# Mutations in an antibody Fv designed against an addiction module antidote protein

The target is the addiction module antidote protein of Anaerobiospirillum thomasii.

Target sequence: MPWPTRPSIDFINIDEDCICLLNDALKTKDLKYVLTTLCVLARYKGMSKIAKESNTNRAHLYKILSENGNPSAKKLMQIMDVLGIELSATLKKHNNLKAI

Starting Fv, numbered sequentially along each chain: VH: DVQLQESGPSLVKPSQTLSLTCSVTGDSISSNQNSWIRKFPGNRLEYMGFVNYKGKTRYNPSLKSRISITRDTSKNQYYLDLNSVTTEDTATYYCANEGFAYWGQGTLVTVSA VL: DIVLTQSPATLSVTPGNSVSLSCRASQSIYQFLHWYQQKSHESPRLLIKYVKRLLSGIPSRFSGSGSGTDFTLSINSVETEDFGMYFCQQLFTSQPTFGGGTKLEIK

Predicted complex (target, then binder):
């Protein structure tokens, strides 16, 4: 039996866990983790609604948020904006400016 | 405080139906995902399934033909029925809420002739 | 089914020492892993959600790490109350599964 290409939403408490999950996914620097988490968010909020607001359709949104998706940075930012997510940046703790 | 409490028989004969009740206080089952989990001798845990706030159910495929999870929101209770039991269904049965933060104390059900 | 393999099956430790418990998934479950403690005659107690998020009231000597297929529960300076069974659980699929457990016992 093939594994699903997207995570289940049955066991996630989205209100408490979602942003922490996304922040942890971003720290992995692995796009698959980021897309998997964004797919959970988009499904919870309504995939058709999110697709319409990000100028795409439901089927395409599922495709680009799959573990094999590769959305452009522009599309990713648009999806995050539609989801109500604001990104910010911090320096790593051991960032030595002399080495830059 | 949220509390869950399992109740039902501790001994069931093979081929009969195992029936358990989870009584919930301190929270509403109408706003929750209401799960059953069991622990076999030898410490193996198995997720059995849920009934959620809309009455939707989802069952472990290995139990699908034998399991039913139902609820009575007026009593704030939900139920497990497991048909055609064998000695391999001997386990401690737990109910748990969404997120698995709250569990009942568990009830040992022995299936024996 | 996603199989979670916990190792070692039993871990003997003197109180005050630190330990690490391993959970390996048969395929990537990303961050969708929880850790539970279960003492004799008690129900499972959720310790950690999503690899590293401690529940309120769980001592800070517990921590979790890992991603993908390899996960670790660490207990810094084990206390006598920590002895018991530890289970990992994946929630990546619609069919959650548990690991076989690690028994933490006094050396």

All structures and effects described here are computed predictions, and none rests on a binding measurement.

## Light-chain loops along the target helices

The first mutant combines heavy-chain F50E with light-chain Y30I and Y50D, and is predicted to be strongly deleterious. In the starting design, heavy-chain F50 rests against target D10 and F11. Light-chain Y30 contacts target K32 and Y33 and hydrogen-bonds to E67, while light-chain Y50 hydrogen-bonds to target D17 and touches L21. The mutant cannot be placed reliably, but new carboxylates near target D10 and D17 would plausibly exchange packing for repulsion.

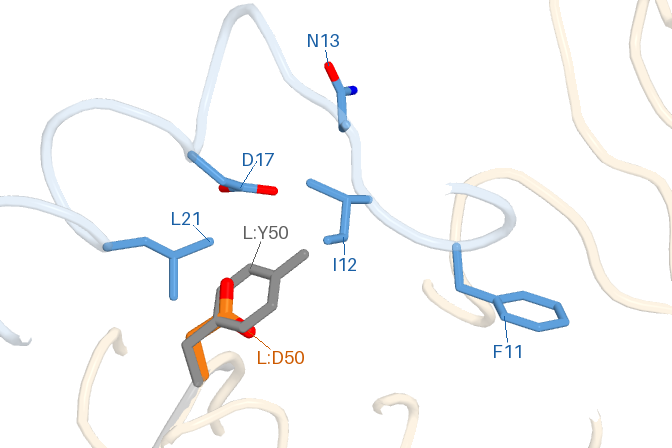
Light-chain Y50D is overlaid on the earlier pose, with the old side chain gray, the new one orange, and target residues including D17 and L21 blue. These views use one predicted model apiece and draw its polar contacts as dashes; the description keeps to bonds found in a majority of the models.

Light-chain K52H with F92W is predicted to be neutral, so the starting design remains the running best. Light-chain H52 still touches target D24 but lacks the lysine's salt bridge and its unfavorable proximity to target K27, changes that may offset each other. Light-chain W92 meets target T36, giving up packing with P7 and a backbone hydrogen bond to S8. Elsewhere, heavy-chain Q33 gains contact with target F11, and light-chain Q27 leaves target W3.

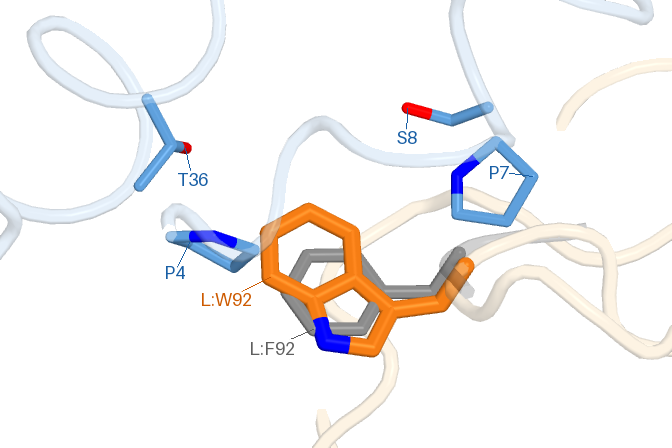
Light-chain F92W is shown with target P4, P7, S8 and T36.

Light-chain Y30R alone is expected to reduce affinity. It removes the ring lying against target K32 and Y33, along with the tyrosine's hydrogen bond to E67. Arginine could in principle pair with that glutamate, but it would also bring positive charge near target K32. No dependable pose is available to test this explanation.

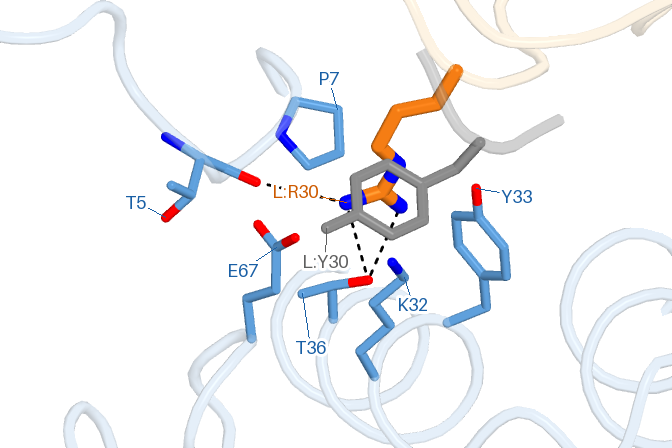
Light-chain Y30R appears beside target K32, Y33, T36 and E67.

Predicted binding is also weaker with light-chain F32I. The phenylalanine spans target P7, I12 and T36, linking the N-terminal loop to a helix. The mutant's placement is uncertain, but a smaller, branched side chain probably cannot cover the same surface despite being hydrophobic.

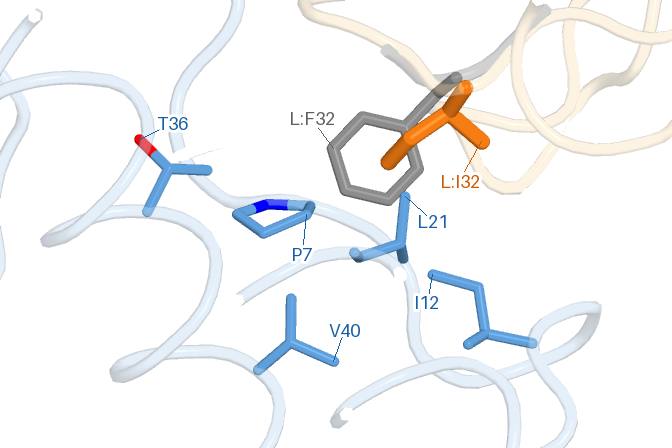
Light-chain F32I is drawn among target P7, I12, L21, T36 and V40.

## The CDR3 loops and their neighbors

Heavy-chain G99Y with light-chain Y30L and F92Y ranks far higher and becomes the running best. Where glycine makes no stable contact, heavy-chain Y99 lies against target F11, I12 and N13. Light-chain L30 retains packing with target K32 and Y33 and adds T36, but cannot hydrogen-bond to E67. Light-chain Y92 takes over that bond and reaches target R6 while preserving the P7 and S8 contacts.

Some interactions disappear: light-chain Q31 loses its hydrogen bond to the target L21 backbone, light-chain F32 its contact with target T36, and light-chain K52 its salt bridge to target D24. The new packing appears to outweigh these losses, although no single mutation can be credited.

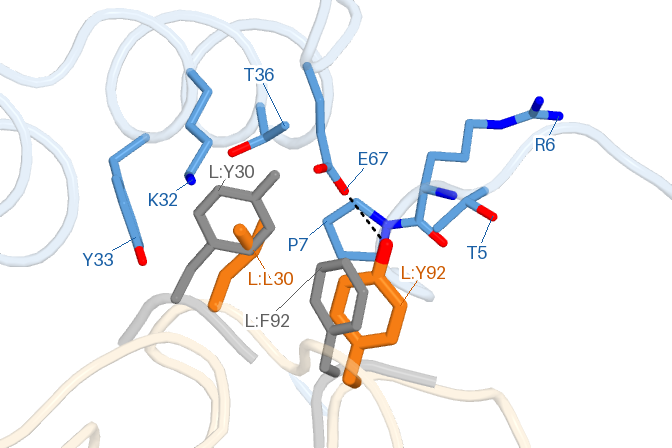
Light-chain F92Y and Y30L are shown with target R6, P7, K32, Y33, T36 and E67.

Adding heavy-chain R58K and light-chain Q31L and K52S is expected to hurt. Heavy-chain K58 preserves the salt bridge to target D10. Light-chain L31 keeps contact with target L21 and Y33 and adds D24 and A25, but forfeits the glutamine's hydrogen bond to T37. The short light-chain S52 only grazes target D24. Heavy-chain Y99 also loses target I12, and light-chain L30 loses target K32, so the cost may be spread across the interface.

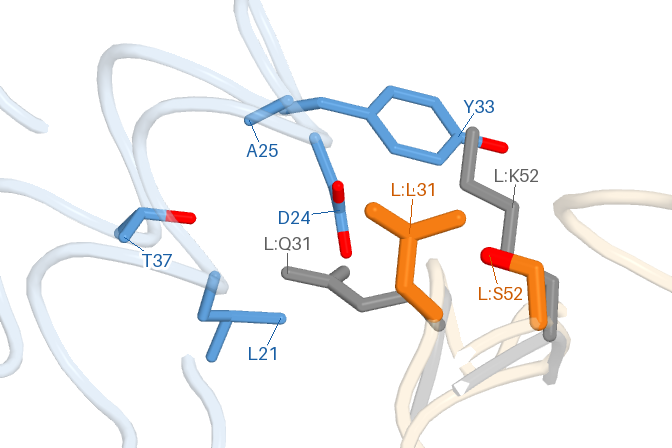
Light-chain Q31L and K52S appear with target L21, D24, A25, Y33 and T37.

Light-chain Y92I is predicted to be strongly deleterious on its own. Isoleucine maintains the contact with target P7 and the backbone hydrogen bond to S8, but neither reaches R6 nor bonds to E67. This suggests that the tyrosine's length and hydroxyl matter greatly here, where light-chain residue 30 no longer offers target E67 a partner.

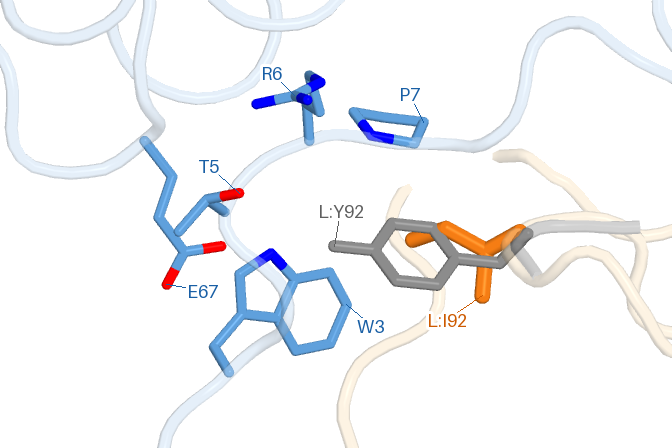
Light-chain Y92I is drawn with target W3, T5, R6, P7 and E67.

Heavy-chain Q33E with light-chain Y92P and P96T ranks far lower. In the running best, heavy-chain Q33 hydrogen-bonds to the target D10 backbone, and both it and light-chain P96 touch target F11. The mutant has no trustworthy pose. Proline at light-chain position 92 would remove the ring, the hydroxyl and the backbone amide hydrogen, while the new glutamate might repel target D10.

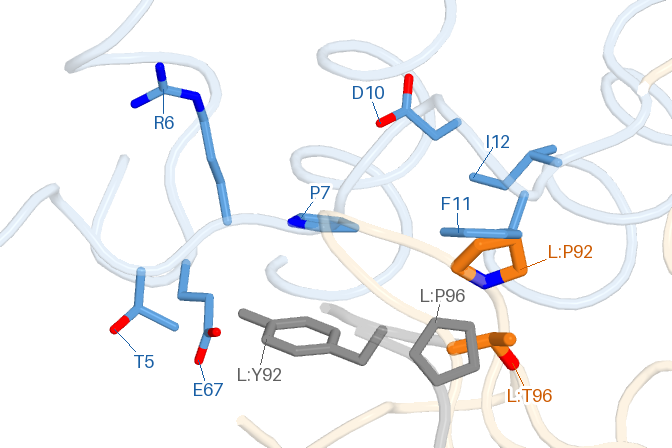
Light-chain Y92P and P96T are overlaid on the earlier pose near target R6, P7, F11 and E67.

The light-chain combination L30G, K52S and L91I is expected to reduce affinity. Glycine gives up the leucine's packing against target K32 and T36 and scarcely reaches Y33. Serine loses target D24, whereas isoleucine stays against F11. Light-chain Y92 also loses its bond to target E67, perhaps because a side chain at light-chain position 30 helps organize that region.

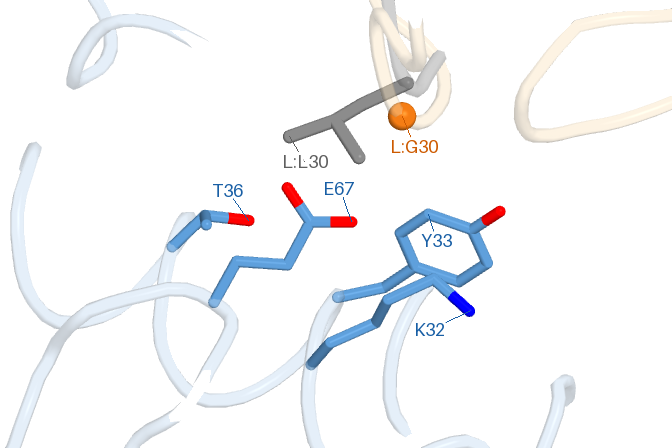
Light-chain L30G is shown beside target K32, Y33, T36 and E67.

## Around target D10 and F11

Heavy-chain Q33R is predicted to be neutral and is not retained. Arginine keeps the hydrogen bond to the target D10 backbone but loses contact with F11. No salt bridge appears, so placing a positive charge near an aspartate does not by itself ensure a gain.

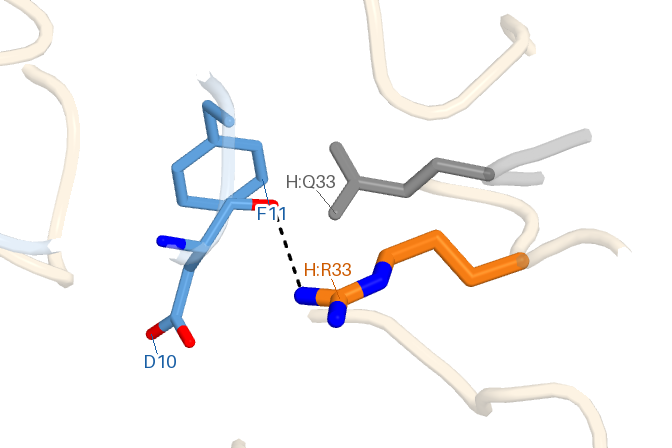
Heavy-chain Q33R is drawn with target D10 and F11.

Predicted binding is essentially unchanged by heavy-chain Q33P and R58K with light-chain Q31R, and the running best stands. Heavy-chain P33 makes only marginal contact with target D10, while heavy-chain K58 maintains the salt bridge to it. Light-chain R31 keeps target Y33 but loses L21 and the bond to T37, and light-chain L30 loses target K32. Both glutamines' hydrogen bonds therefore seem dispensable, unless the mutations compensate for one another.

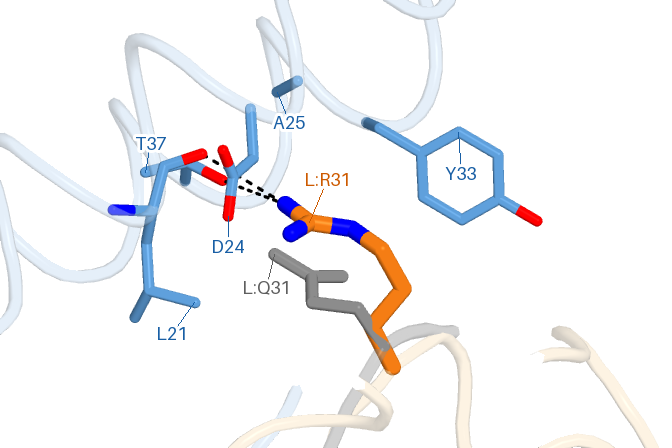
Light-chain Q31R appears with target L21, D24, A25, Y33 and T37.

With heavy-chain Y99W and light-chain Y92Q, predicted binding is much weaker. Both replaced tyrosines engage the target's N-terminal loop, the first at F11 through N13 and the second at R6 through S8. The new contacts cannot be assigned with confidence. Tryptophan may be too bulky, but losing light-chain Y92 could suffice to explain the result, given its earlier replacement by isoleucine.

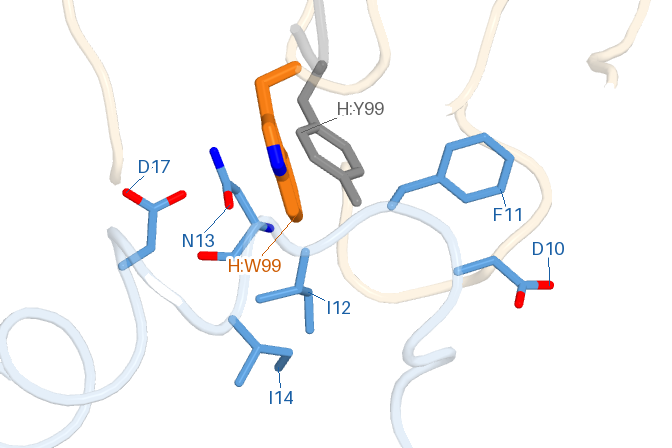
Heavy-chain Y99W is overlaid on the earlier pose beside target F11, I12, N13 and D17.

Heavy-chain Y99N with light-chain P96Y is likewise expected to hurt severely. Both original residues touch target F11, and the mutant yields no reliable arrangement. Asparagine offers less packing surface than tyrosine, while a large ring in place of proline may crowd the target phenylalanine. These possibilities cannot be separated.

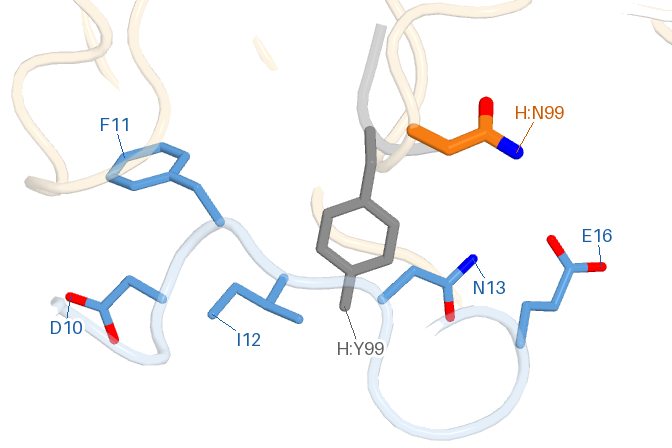
Heavy-chain Y99N is overlaid on the earlier pose with target D10, F11, I12, N13 and E16.

Light-chain L91I alone is predicted to be beneficial and joins the running best. Both isomers rest against target F11, so the contacts do not explain the gain, though the different branching may fit the ring better. The earlier decline with this mutation thus probably arises from the accompanying light-chain L30G, K52S or both.

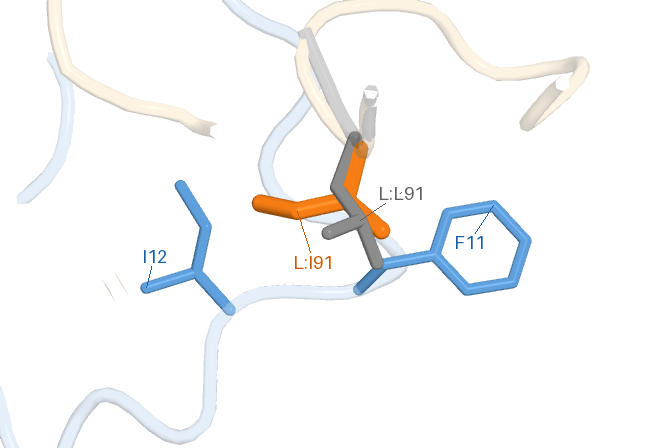
Light-chain L91I is shown with target F11 and I12.

## Along the target's N-terminal segment

Light-chain Q27M with L55M is expected to enhance affinity, and both mutations are carried forward. Light-chain M27 leaves target W3 and only brushes R6, while light-chain residue 55 has no persistent target contact before or after. Light-chain Q31 regains its hydrogen bond to the target L21 backbone, and light-chain T93 gains packing with target R6. The benefit may therefore be indirect, and it cannot be assigned to either methionine.

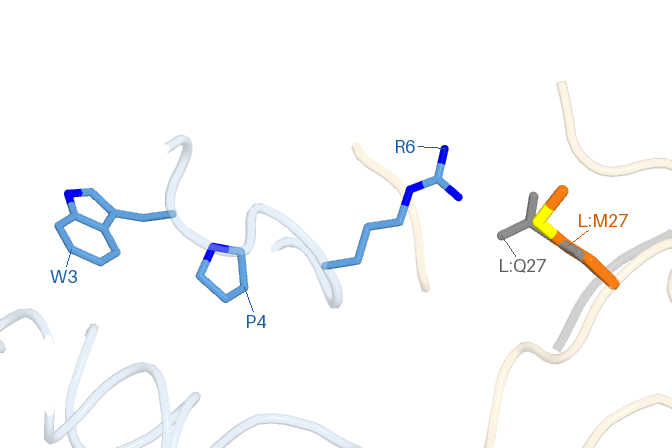
Light-chain Q27M is drawn with target W3, P4 and R6.

Heavy-chain F50D and R58S with light-chain F32N rank far below the running best. They remove, respectively, a ring against target D10 and F11, a salt bridge to D10, and a ring against P7, I12 and L21. The resulting pose is uncertain, but lost hydrophobic packing and a new negative charge near target D10 are plausible causes.

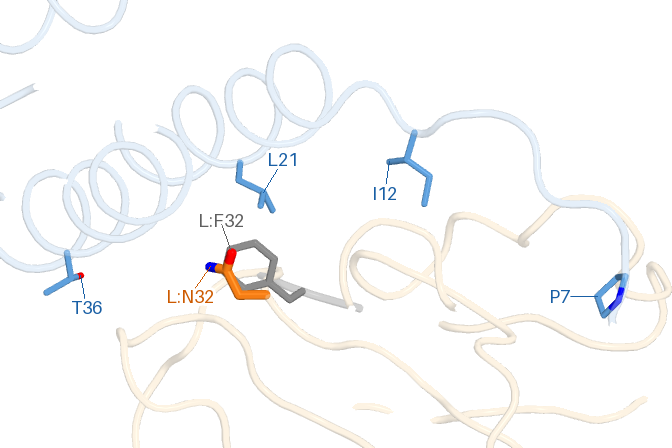
Light-chain F32N is overlaid on the earlier pose among target P7, I12, L21 and T36.

## The interface as a whole

The best design overall carries heavy-chain G99Y and light-chain Q27M, Y30L, L55M, L91I and F92Y. It ranks far higher than the starting design, and its interface is predicted with confidence.

Final sequence: VH: DVQLQESGPSLVKPSQTLSLTCSVTGDSISSNQNSWIRKFPGNRLEYMGFVNYKGKTRYNPSLKSRISITRDTSKNQYYLDLNSVTTEDTATYYCANEYFAYWGQGTLVTVSA VL: DIVLTQSPATLSVTPGNSVSLSCRASMSILQFLHWYQQKSHESPRLLIKYVKRLMSGIPSRFSGSGSGTDFTLSINSVETEDFGMYFCQQIYTSQPTFGGGTKLEIK

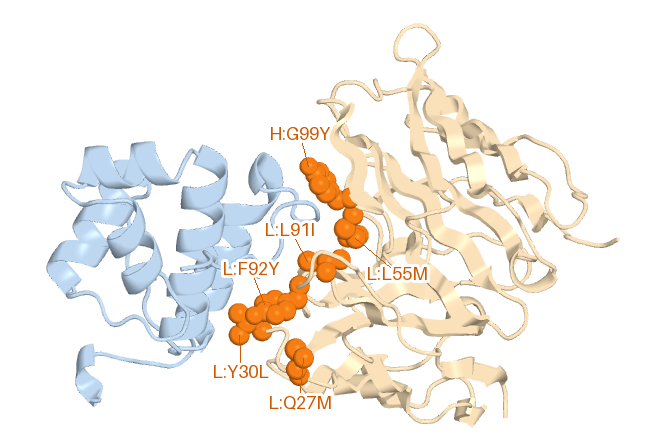
The final complex is shown with the target pale blue, the binder pale orange, and side chains that differ from the start as orange spheres.

The predictions favor a hydrophobic, largely aromatic enclosure for target F11, formed by heavy-chain Y47, F50, Y99 and F100 with light-chain I91 and P96. Single mutations support isoleucine over leucine at light-chain position 91, phenylalanine at light-chain position 32, and especially tyrosine at light-chain position 92, which links the target's N-terminal loop to E67. Light-chain position 30 appears to suit an uncharged side chain large enough to lie against target K32 and Y33.

The favored design also meets the target's acidic residues with positive charges and hydrogen-bond donors. Heavy-chain K56 and R58 pair with target D10, light-chain K49 and Y50 engage target D17, and light-chain K52 and R53 pair with target D24. Heavy-chain position 33 seems comparatively tolerant.

The predictions disfavor isoleucine in place of the rings at light-chain positions 32 and 92, and arginine at light-chain position 30. With less certainty, because the evidence comes from combined mutations, they also argue against carboxylates near target D10 or D17, very small residues at light-chain positions 30 and 52, and changes in size at heavy-chain Y99 or light-chain P96.